Student: The target is the transcription factor Pcc1 from Oxymonadida: MEITCDISVDTKNNEDAVILQRALSVDPDLFPQQSSRLLTTNNNQLLIHFRAISAKNLRVNVSGFMDLLALSLQALALADKMQ

The starting antibody Fv, with chains H: and L: each numbered sequentially, is: VH: EVQLVQSGAEVKKPGASVKVSCKASGYTFSLFPMYWVRQAPGQGLEWIGEIFPYLDYTNFNEKFKSRATLTVDTSTSTAYLELSSLRSEDTAVYYCARSYRGDYWGQGTLVTVSS VL: DIQMTQSPSSLSASVGDRVTITCKASQNVENVLAWFQQKPGKAPKGLIYSATTLQSGVPSRFSGSGSGTDFTLTISSLQPEDFATYYCQQSLSLPITFGQGTKVEIK

Here is the predicted structure of the unmutated complex.
Amino acid sequence: MEITCDISVDTKNNEDAVILQRALSVDPDLFPQQSSRLLTTNNNQLLIHFRAISAKNLRVNVSGFMDLLALSLQALALADKMQ
Amino acid sequence: EVQLVQSGAEVKKPGASVKVSCKASGYTFSLFPMYWVRQAPGQGLEWIGEIFPYLDYTNFNEKFKSRATLTVDTSTSTAYLELSSLRSEDTAVYYCARSYRGDYWGQGTLVTVSS
Amino acid sequence: DIQMTQSPSSLSASVGDRVTITCKASQNVENVLAWFQQKPGKAPKGLIYSATTLQSGVPSRFSGSGSGTDFTLTISSLQPEDFATYYCQQSLSLPITFGQGTKVEIK
Repeated sequence: MEITCDISVDTKNNEDAVILQRALSVDPDLFPQQSSRLLTTNNNQLLIHFRAISAKNLRVNVSGFMDLLALSLQALALADKMQ
Repeated sequence: EVQLVQSGAEVKKPGASVKVSCKASGYTFSLFPMYWVRQAPGQGLEWIGEIFPYLDYTNFNEKFKSRATLTVDTSTSTAYLELSSLRSEDTAVYYCARSYRGDYWGQGTLVTVSS
Repeated sequence: DIQMTQSPSSLSASVGDRVTITCKASQNVENVLAWFQQKPGKAPKGLIYSATTLQSGVPSRFSGSGSGTDFTLTISSLQPEDFATYYCQQSLSLPITFGQGTKVEIK
């Protein structure tokens, strides 16, 4: 049985969503049979679809993603301030 | 103030390699992707590839993938482009730029490949 | 690869003229479109990102419009310092691609 989670991240503009997608794709799925994630953009939204075979595998994948997201959002915030 | 300072001009023979450096200051180097672009004399701009410093994750223009290497040294906030098997058509000015919004560019490095 | 085609390839205009440069993408690039100015012997300088947003420090006479496949850079009142070549760039899809450039000459 497959367990899924969907995350939507709203950004100020489409360029931010695209750069987040590129940055957050840096850690490709090593075990696609156990868990995976798919990142897409729709204008100023980054959409992440997670699949996992268990709740534990889902939690691990989502947690790792959220750590990378937090780092990438720090970068966007710093870029805005430097303007 | 954000600055990207590149290494000096190079003259190379066909078949050699070149390594261009790009030293960043004024921002958190490891958080921002950097891309490389070249411009042959009298020509337009051609994207070579990009690197995300914190994981050495790279994307390349397929044209360069077999000959180009992008690396970083986060301790010195420096990015490197290495291009091997040089040919006369590789004569160009090579630029580094912060990929995010393309907002900061290095001054360029002229690489001349002469037979 | 997404091809970016600029029009015109070059133009001559007088100080004070309204100048319009167009950029057409071969596929939808949404609004992930930037404009750059390059003077001879210098690195490109970012003018506009996300199709319409001015980079910090860019004079308000520069503006961008469009989305999808058709984009325009406008200089409302051309100044002597605007003599340069202008490039559009898409970064929605890899590889990142540039237009061939538009050379603006001051009469």

Tutor: Every structure and change in binding here is computed, not measured.

Student: Following H:L31F + H:L55M + H:R101Y, how does the binder compare with the starting template?

Tutor: The template has no reliable pose, so the old contacts are unknown. The variant is predicted to bind worse. It is equally hard to place, leaving the loss unexplained.

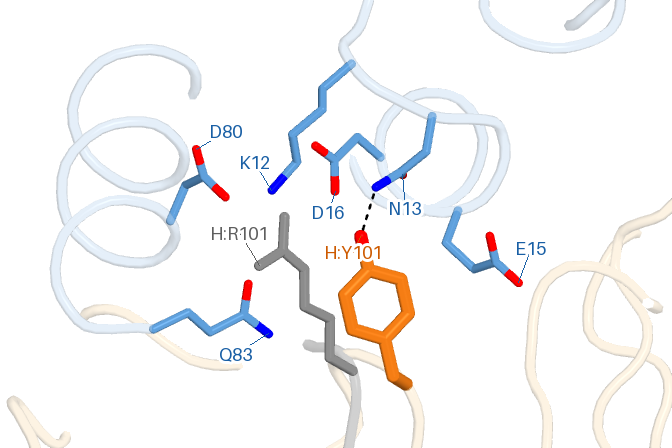
H:R101Y near target Glu15, Asp16 and Asp80, with the old side chain gray, the new one orange and target residues blue. Throughout, dashed lines are the polar contacts of just the one model drawn; the text goes by what most predictions agree on, which may be fewer bonds.

Student: Is H:L31I + H:E50T + H:F52Y deleterious to binding?

Tutor: Again, the old contacts are unknown. Yes, it is predicted to be deleterious. No trustworthy pose emerges to show why.

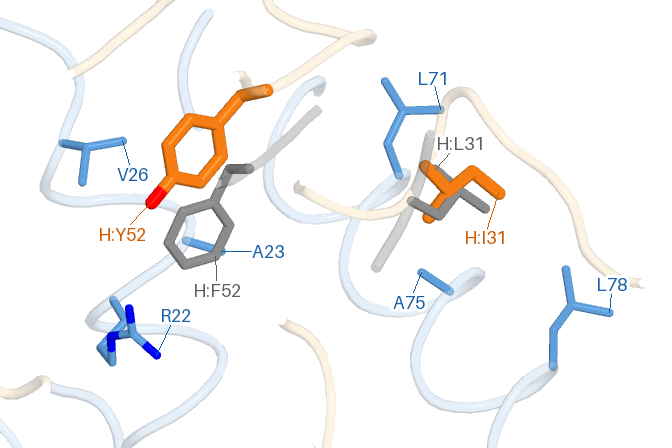
H:L31I + H:F52Y near target Arg22, Ala23 and Ala75.

Student: Does H:S99Y, in CDR-H3, favour or disfavour binding?

Tutor: The serine's partners are uncertain. The mutation is predicted to do neither. Tyrosine lies against target Ile19 and Arg22 and hydrogen-bonds to the latter, but the template stays.

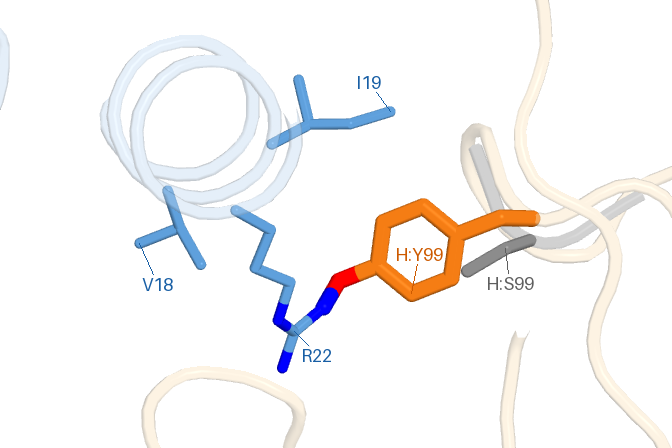
H:S99Y with target Val18, Ile19 and Arg22.

Student: Does H:P33L, in CDR-H1, outperform the template?

Tutor: The proline cannot be placed reliably. The variant is predicted to outperform it by far, and becomes the template. The binder now has a defined pose, yet H:Leu33 makes no consistent target contact, so any benefit may be indirect.

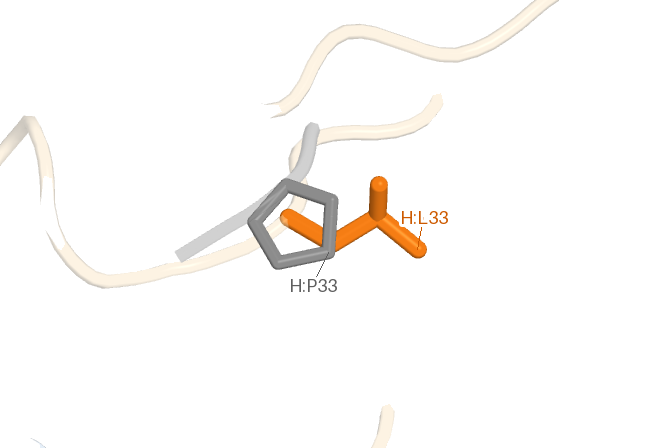
H:P33L, with the old binder overlaid on the new pose and no target residue close enough to draw.

Student: What consequence does H:L55F + L:Y49F + L:L94K have?

Tutor: H:Leu55 rests on target Ala23 and Ser72, framework L:Tyr49 grazes Glu15, and L:Leu94 lies against Arg22. Predicted binding becomes much weaker, and the pose turns uncertain. Lysine might repel Arg22, or phenylalanine crowd its site, but the effects cannot be separated.

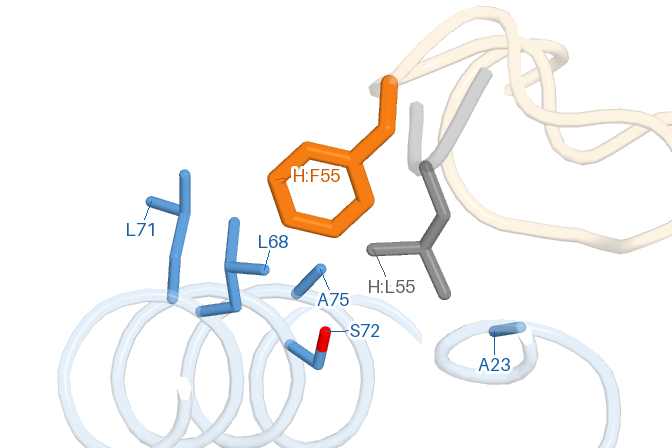
H:L55F near target Ala23, Leu68 and Ser72.

Student: Is H:L31K + H:F32K + H:F52L predicted to bind more strongly?

Tutor: H:Leu31 covers target Ala75, Leu78 and Met82, H:Phe32 meets Ala79, and H:Phe52 meets Ile19. No, it appears to bind far more weakly. The lysines keep those contacts except Met82, while H:Leu52 only brushes Ile19. Salt bridges to target Arg22 and Asp16 vanish, though new hydrogen bonds form. Charges on a nonpolar patch and the missing ring may both contribute.

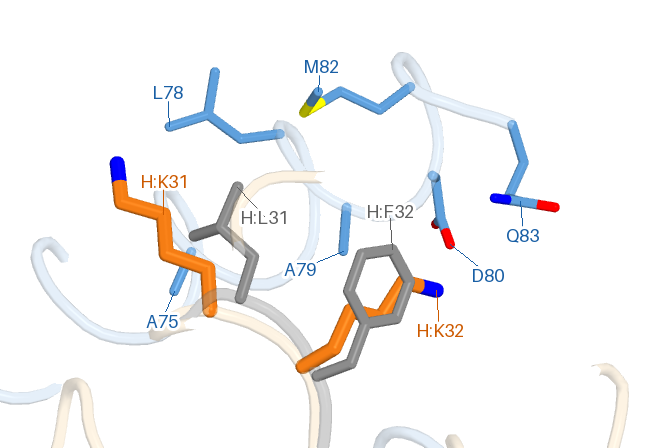
H:L31K + H:F32K with target Ala75, Leu78, Ala79 and Met82.

Student: Following H:Y54F, how does the binder compare with the template?

Tutor: H:Tyr54, in CDR-H2, sits against target Leu71 and Ala75. The variant is predicted to bind better and is carried forward. Phenylalanine keeps both contacts, so the gain perhaps comes from removing a hydroxyl from nonpolar surroundings.

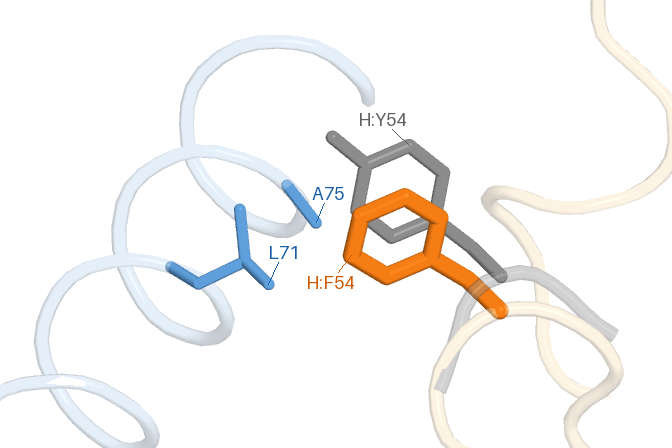
H:Y54F with target Leu71 and Ala75.

Student: Is H:Y57T deleterious?

Tutor: H:Tyr57 spans target Arg22, Ala23 and Val26. Yes, the prediction is deleterious. Threonine keeps Val26 and hydrogen-bonds to the Ala23 backbone, but loses Arg22. Other contacts rearrange, with CDR-H1 leaving target Met82, which may outweigh the gains.

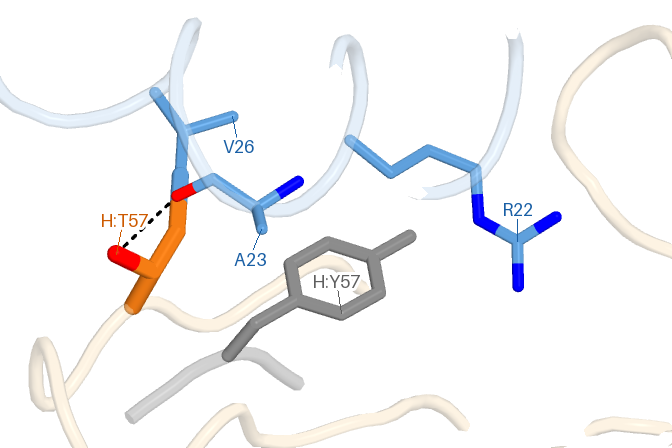
H:Y57T with target Arg22, Ala23 and Val26.

Student: Does H:F52V favour or disfavour binding?

Tutor: H:Phe52 touches target Ile19 and Leu76. The mutation strongly disfavours predicted binding, and no dependable pose remains. Valine is probably too short to fill the space between these hydrophobic residues.

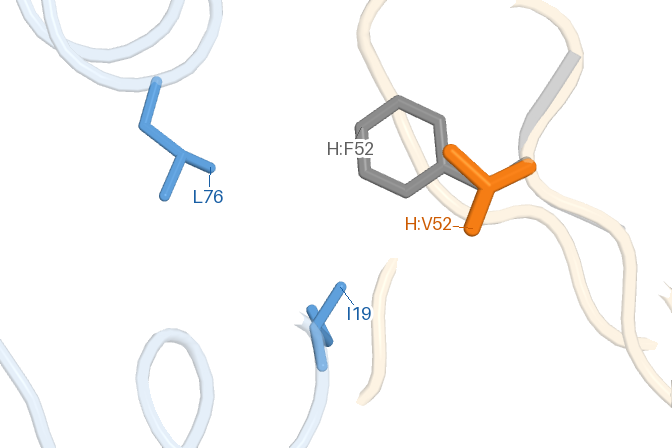
H:F52V near target Ile19 and Leu76.

Student: Does H:Y57W outperform the template?

Tutor: This again replaces the tyrosine on target Arg22, Ala23 and Val26. No, it is predicted to underperform badly. Tryptophan meets Ser25 and Val26 as the pose shifts, and the binder loses contacts with Met82 and Ala75. The larger ring may not fit the original arrangement.

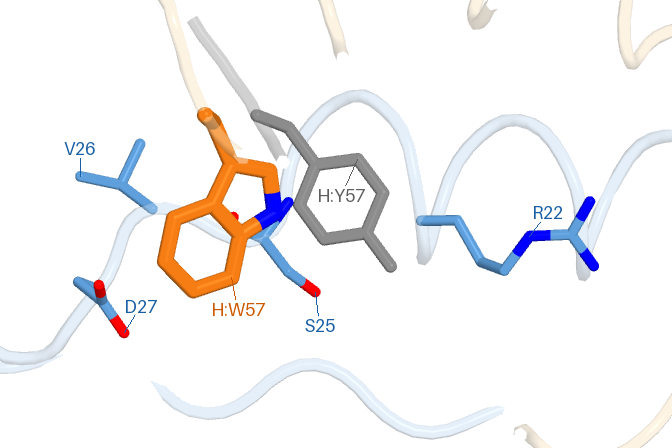
H:Y57W with target Arg22, Ser25 and Val26, the old binder overlaid on the new pose.

Student: What consequence does H:Y100F have?

Tutor: H:Tyr100, in CDR-H3, lies on target Glu15 and Ile19 and hydrogen-bonds to Asp16. Computed binding becomes weaker. Phenylalanine keeps the packing and adds Val18, but cannot make the hydrogen bond. H:Arg101 also trades its salt bridges to Asp16 and Asp80 for one to Glu15. This hydroxyl seems to help organize the polar contacts.

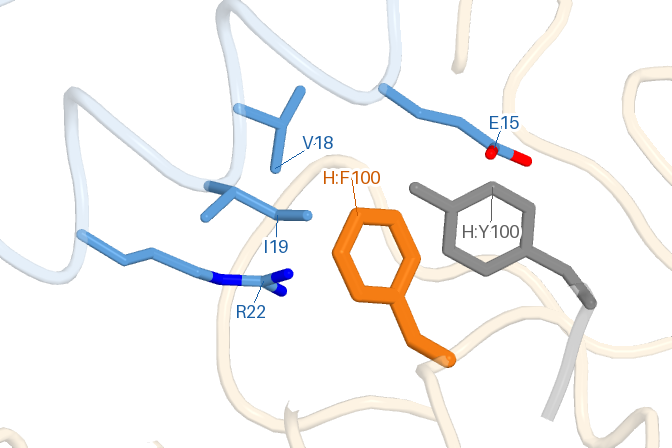
H:Y100F with target Glu15, Val18 and Ile19, the old binder overlaid on the new pose.

Student: Is H:T28A + H:R101Y + L:Y49N predicted to bind more strongly?

Tutor: H:Thr28 touches target Met82, and L:Tyr49 skims Glu15. H:Arg101 forms salt bridges with Asp16 and Asp80 and contacts Leu76, Ala79 and Gln83. No, it appears to bind far more weakly. H:Ala28 and L:Asn49 keep their contacts, but H:Tyr101 meets only Glu15, and H:Tyr100 loses its bond to Asp16. Removing the positive charge beside acidic residues is the likeliest cause, though it is not isolated.

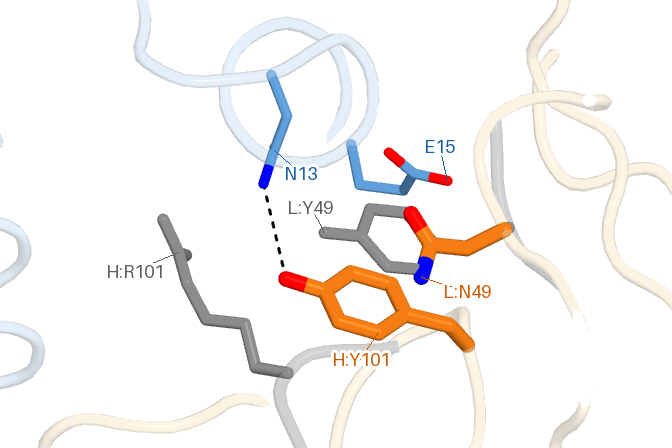
H:R101Y + L:Y49N with target Asn13 and Glu15, the old binder overlaid on the new pose.

Student: Following H:L33P + H:Y57A + L:L92S, how does the binder compare with the template?

Tutor: H:Leu33 by now touches target Ile19, H:Tyr57 spans Arg22, Ala23 and Val26, and L:Leu92 grazes Asn14, Val18 and Arg22. The variant is predicted to bind better and becomes the template. The restored proline keeps Ile19, alanine keeps only Val26, and serine brushes Val18 and Gln21. H:Phe52 gains Arg22, and CDR-H1 gains contacts with Ala79 and Gln83, while some others disappear. Smaller side chains may let the loops settle differently, but no single mutation can be credited.

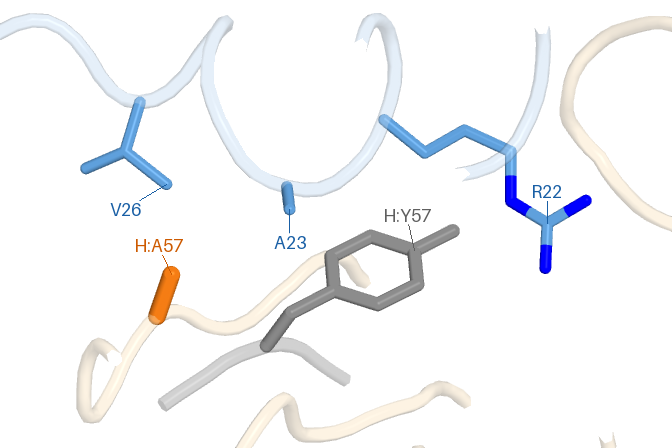
H:Y57A with target Arg22, Ala23 and Val26.

Student: Is L:E30Q deleterious?

Tutor: L:Glu30, in CDR-L1, rests on target Asn43 and hydrogen-bonds to its backbone. No, it is predicted to be neutral, so the template stays. Glutamine keeps the hydrogen bond, suggesting the charge matters little.

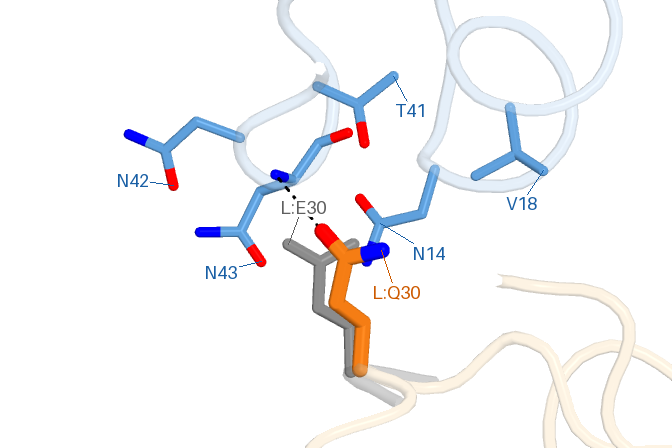
L:E30Q with target Asn14, Asn42 and Asn43.

Student: Does H:L55Y favour or disfavour binding?

Tutor: H:Leu55 now nestles among target Ala23, Leu24, Leu68 and Leu71. The mutation disfavours predicted binding. Tyrosine touches Ala23 and Ser72 but none of the three leucines, and H:Phe54 loses Ala23 and Ser72. A rigid ring probably fits this hydrophobic site less well.

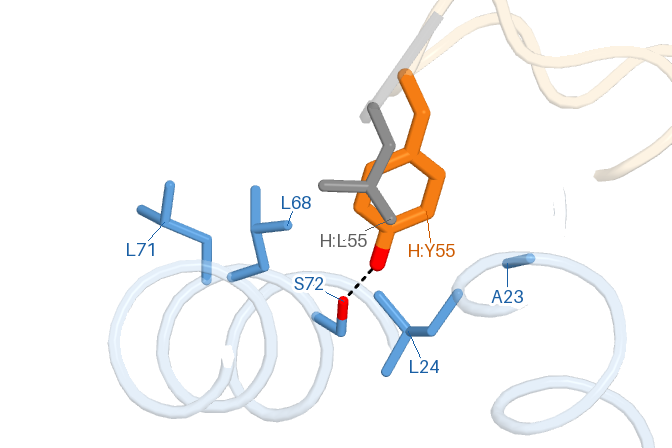
H:L55Y with target Ala23, Leu24, Leu68, Leu71 and Ser72.

Student: Does H:Y100E outperform the template?

Tutor: H:Tyr100 now contacts target Glu15, Asp16, Leu76 and Ala79, still hydrogen-bonding to Asp16. No, it is predicted to underperform. Glutamate forms a salt bridge with Arg22 but sits near the like-charged Glu15. That repulsion, with the lost packing and hydrogen bond, probably outweighs the bridge.

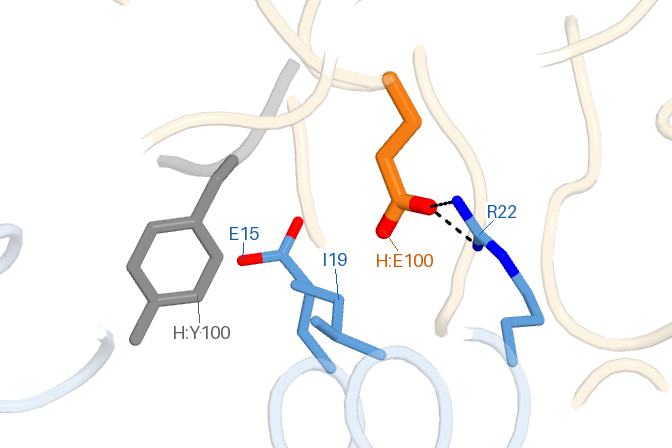
H:Y100E with target Glu15, Ile19 and Arg22, the old binder overlaid on the new pose.

Student: Which design is best overall?

Tutor: The one differing from the start by H:Y54F + H:Y57A + L:L92S, since H:P33L is reverted. It has a confidently modelled interface and far better predicted binding than the start: VH: EVQLVQSGAEVKKPGASVKVSCKASGYTFSLFPMYWVRQAPGQGLEWIGEIFPFLDATNFNEKFKSRATLTVDTSTSTAYLELSSLRSEDTAVYYCARSYRGDYWGQGTLVTVSS VL: DIQMTQSPSSLSASVGDRVTITCKASQNVENVLAWFQQKPGKAPKGLIYSATTLQSGVPSRFSGSGSGTDFTLTISSLQPEDFATYYCQQSSSLPITFGQGTKVEIK

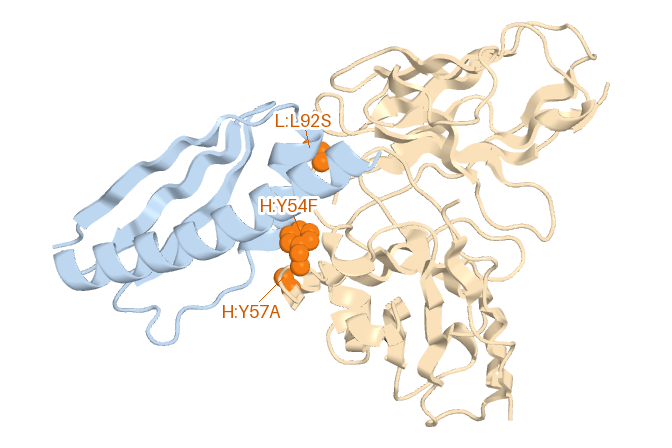
The final complex, with the target pale blue, the binder pale orange and side chains differing from the start as orange spheres.

Student: What does this target want from a binder?

Tutor: The predictions favour nonpolar side chains on its helices: H:Phe52 on target Ile19 and Ala23, H:Phe54 on Ala75, H:Leu55 among the leucines, and H:Leu31 and H:Phe32 around Ala79. They also favour matched polar partners: H:Tyr100 hydrogen-bonding to target Asp16, H:Arg101 pairing with Glu15, Asp16 and Asp80, and H:Glu50 with Arg22. L:Glu30 tolerates glutamine.

They disfavour shrinking H:Phe52, putting tyrosine at H:55, replacing H:Tyr100 with phenylalanine or glutamate, and using threonine or tryptophan at H:57, where alanine succeeds in combination. On evidence from combined mutations only, they also argue against lysines on the nonpolar patch and against losing the charge of H:Arg101.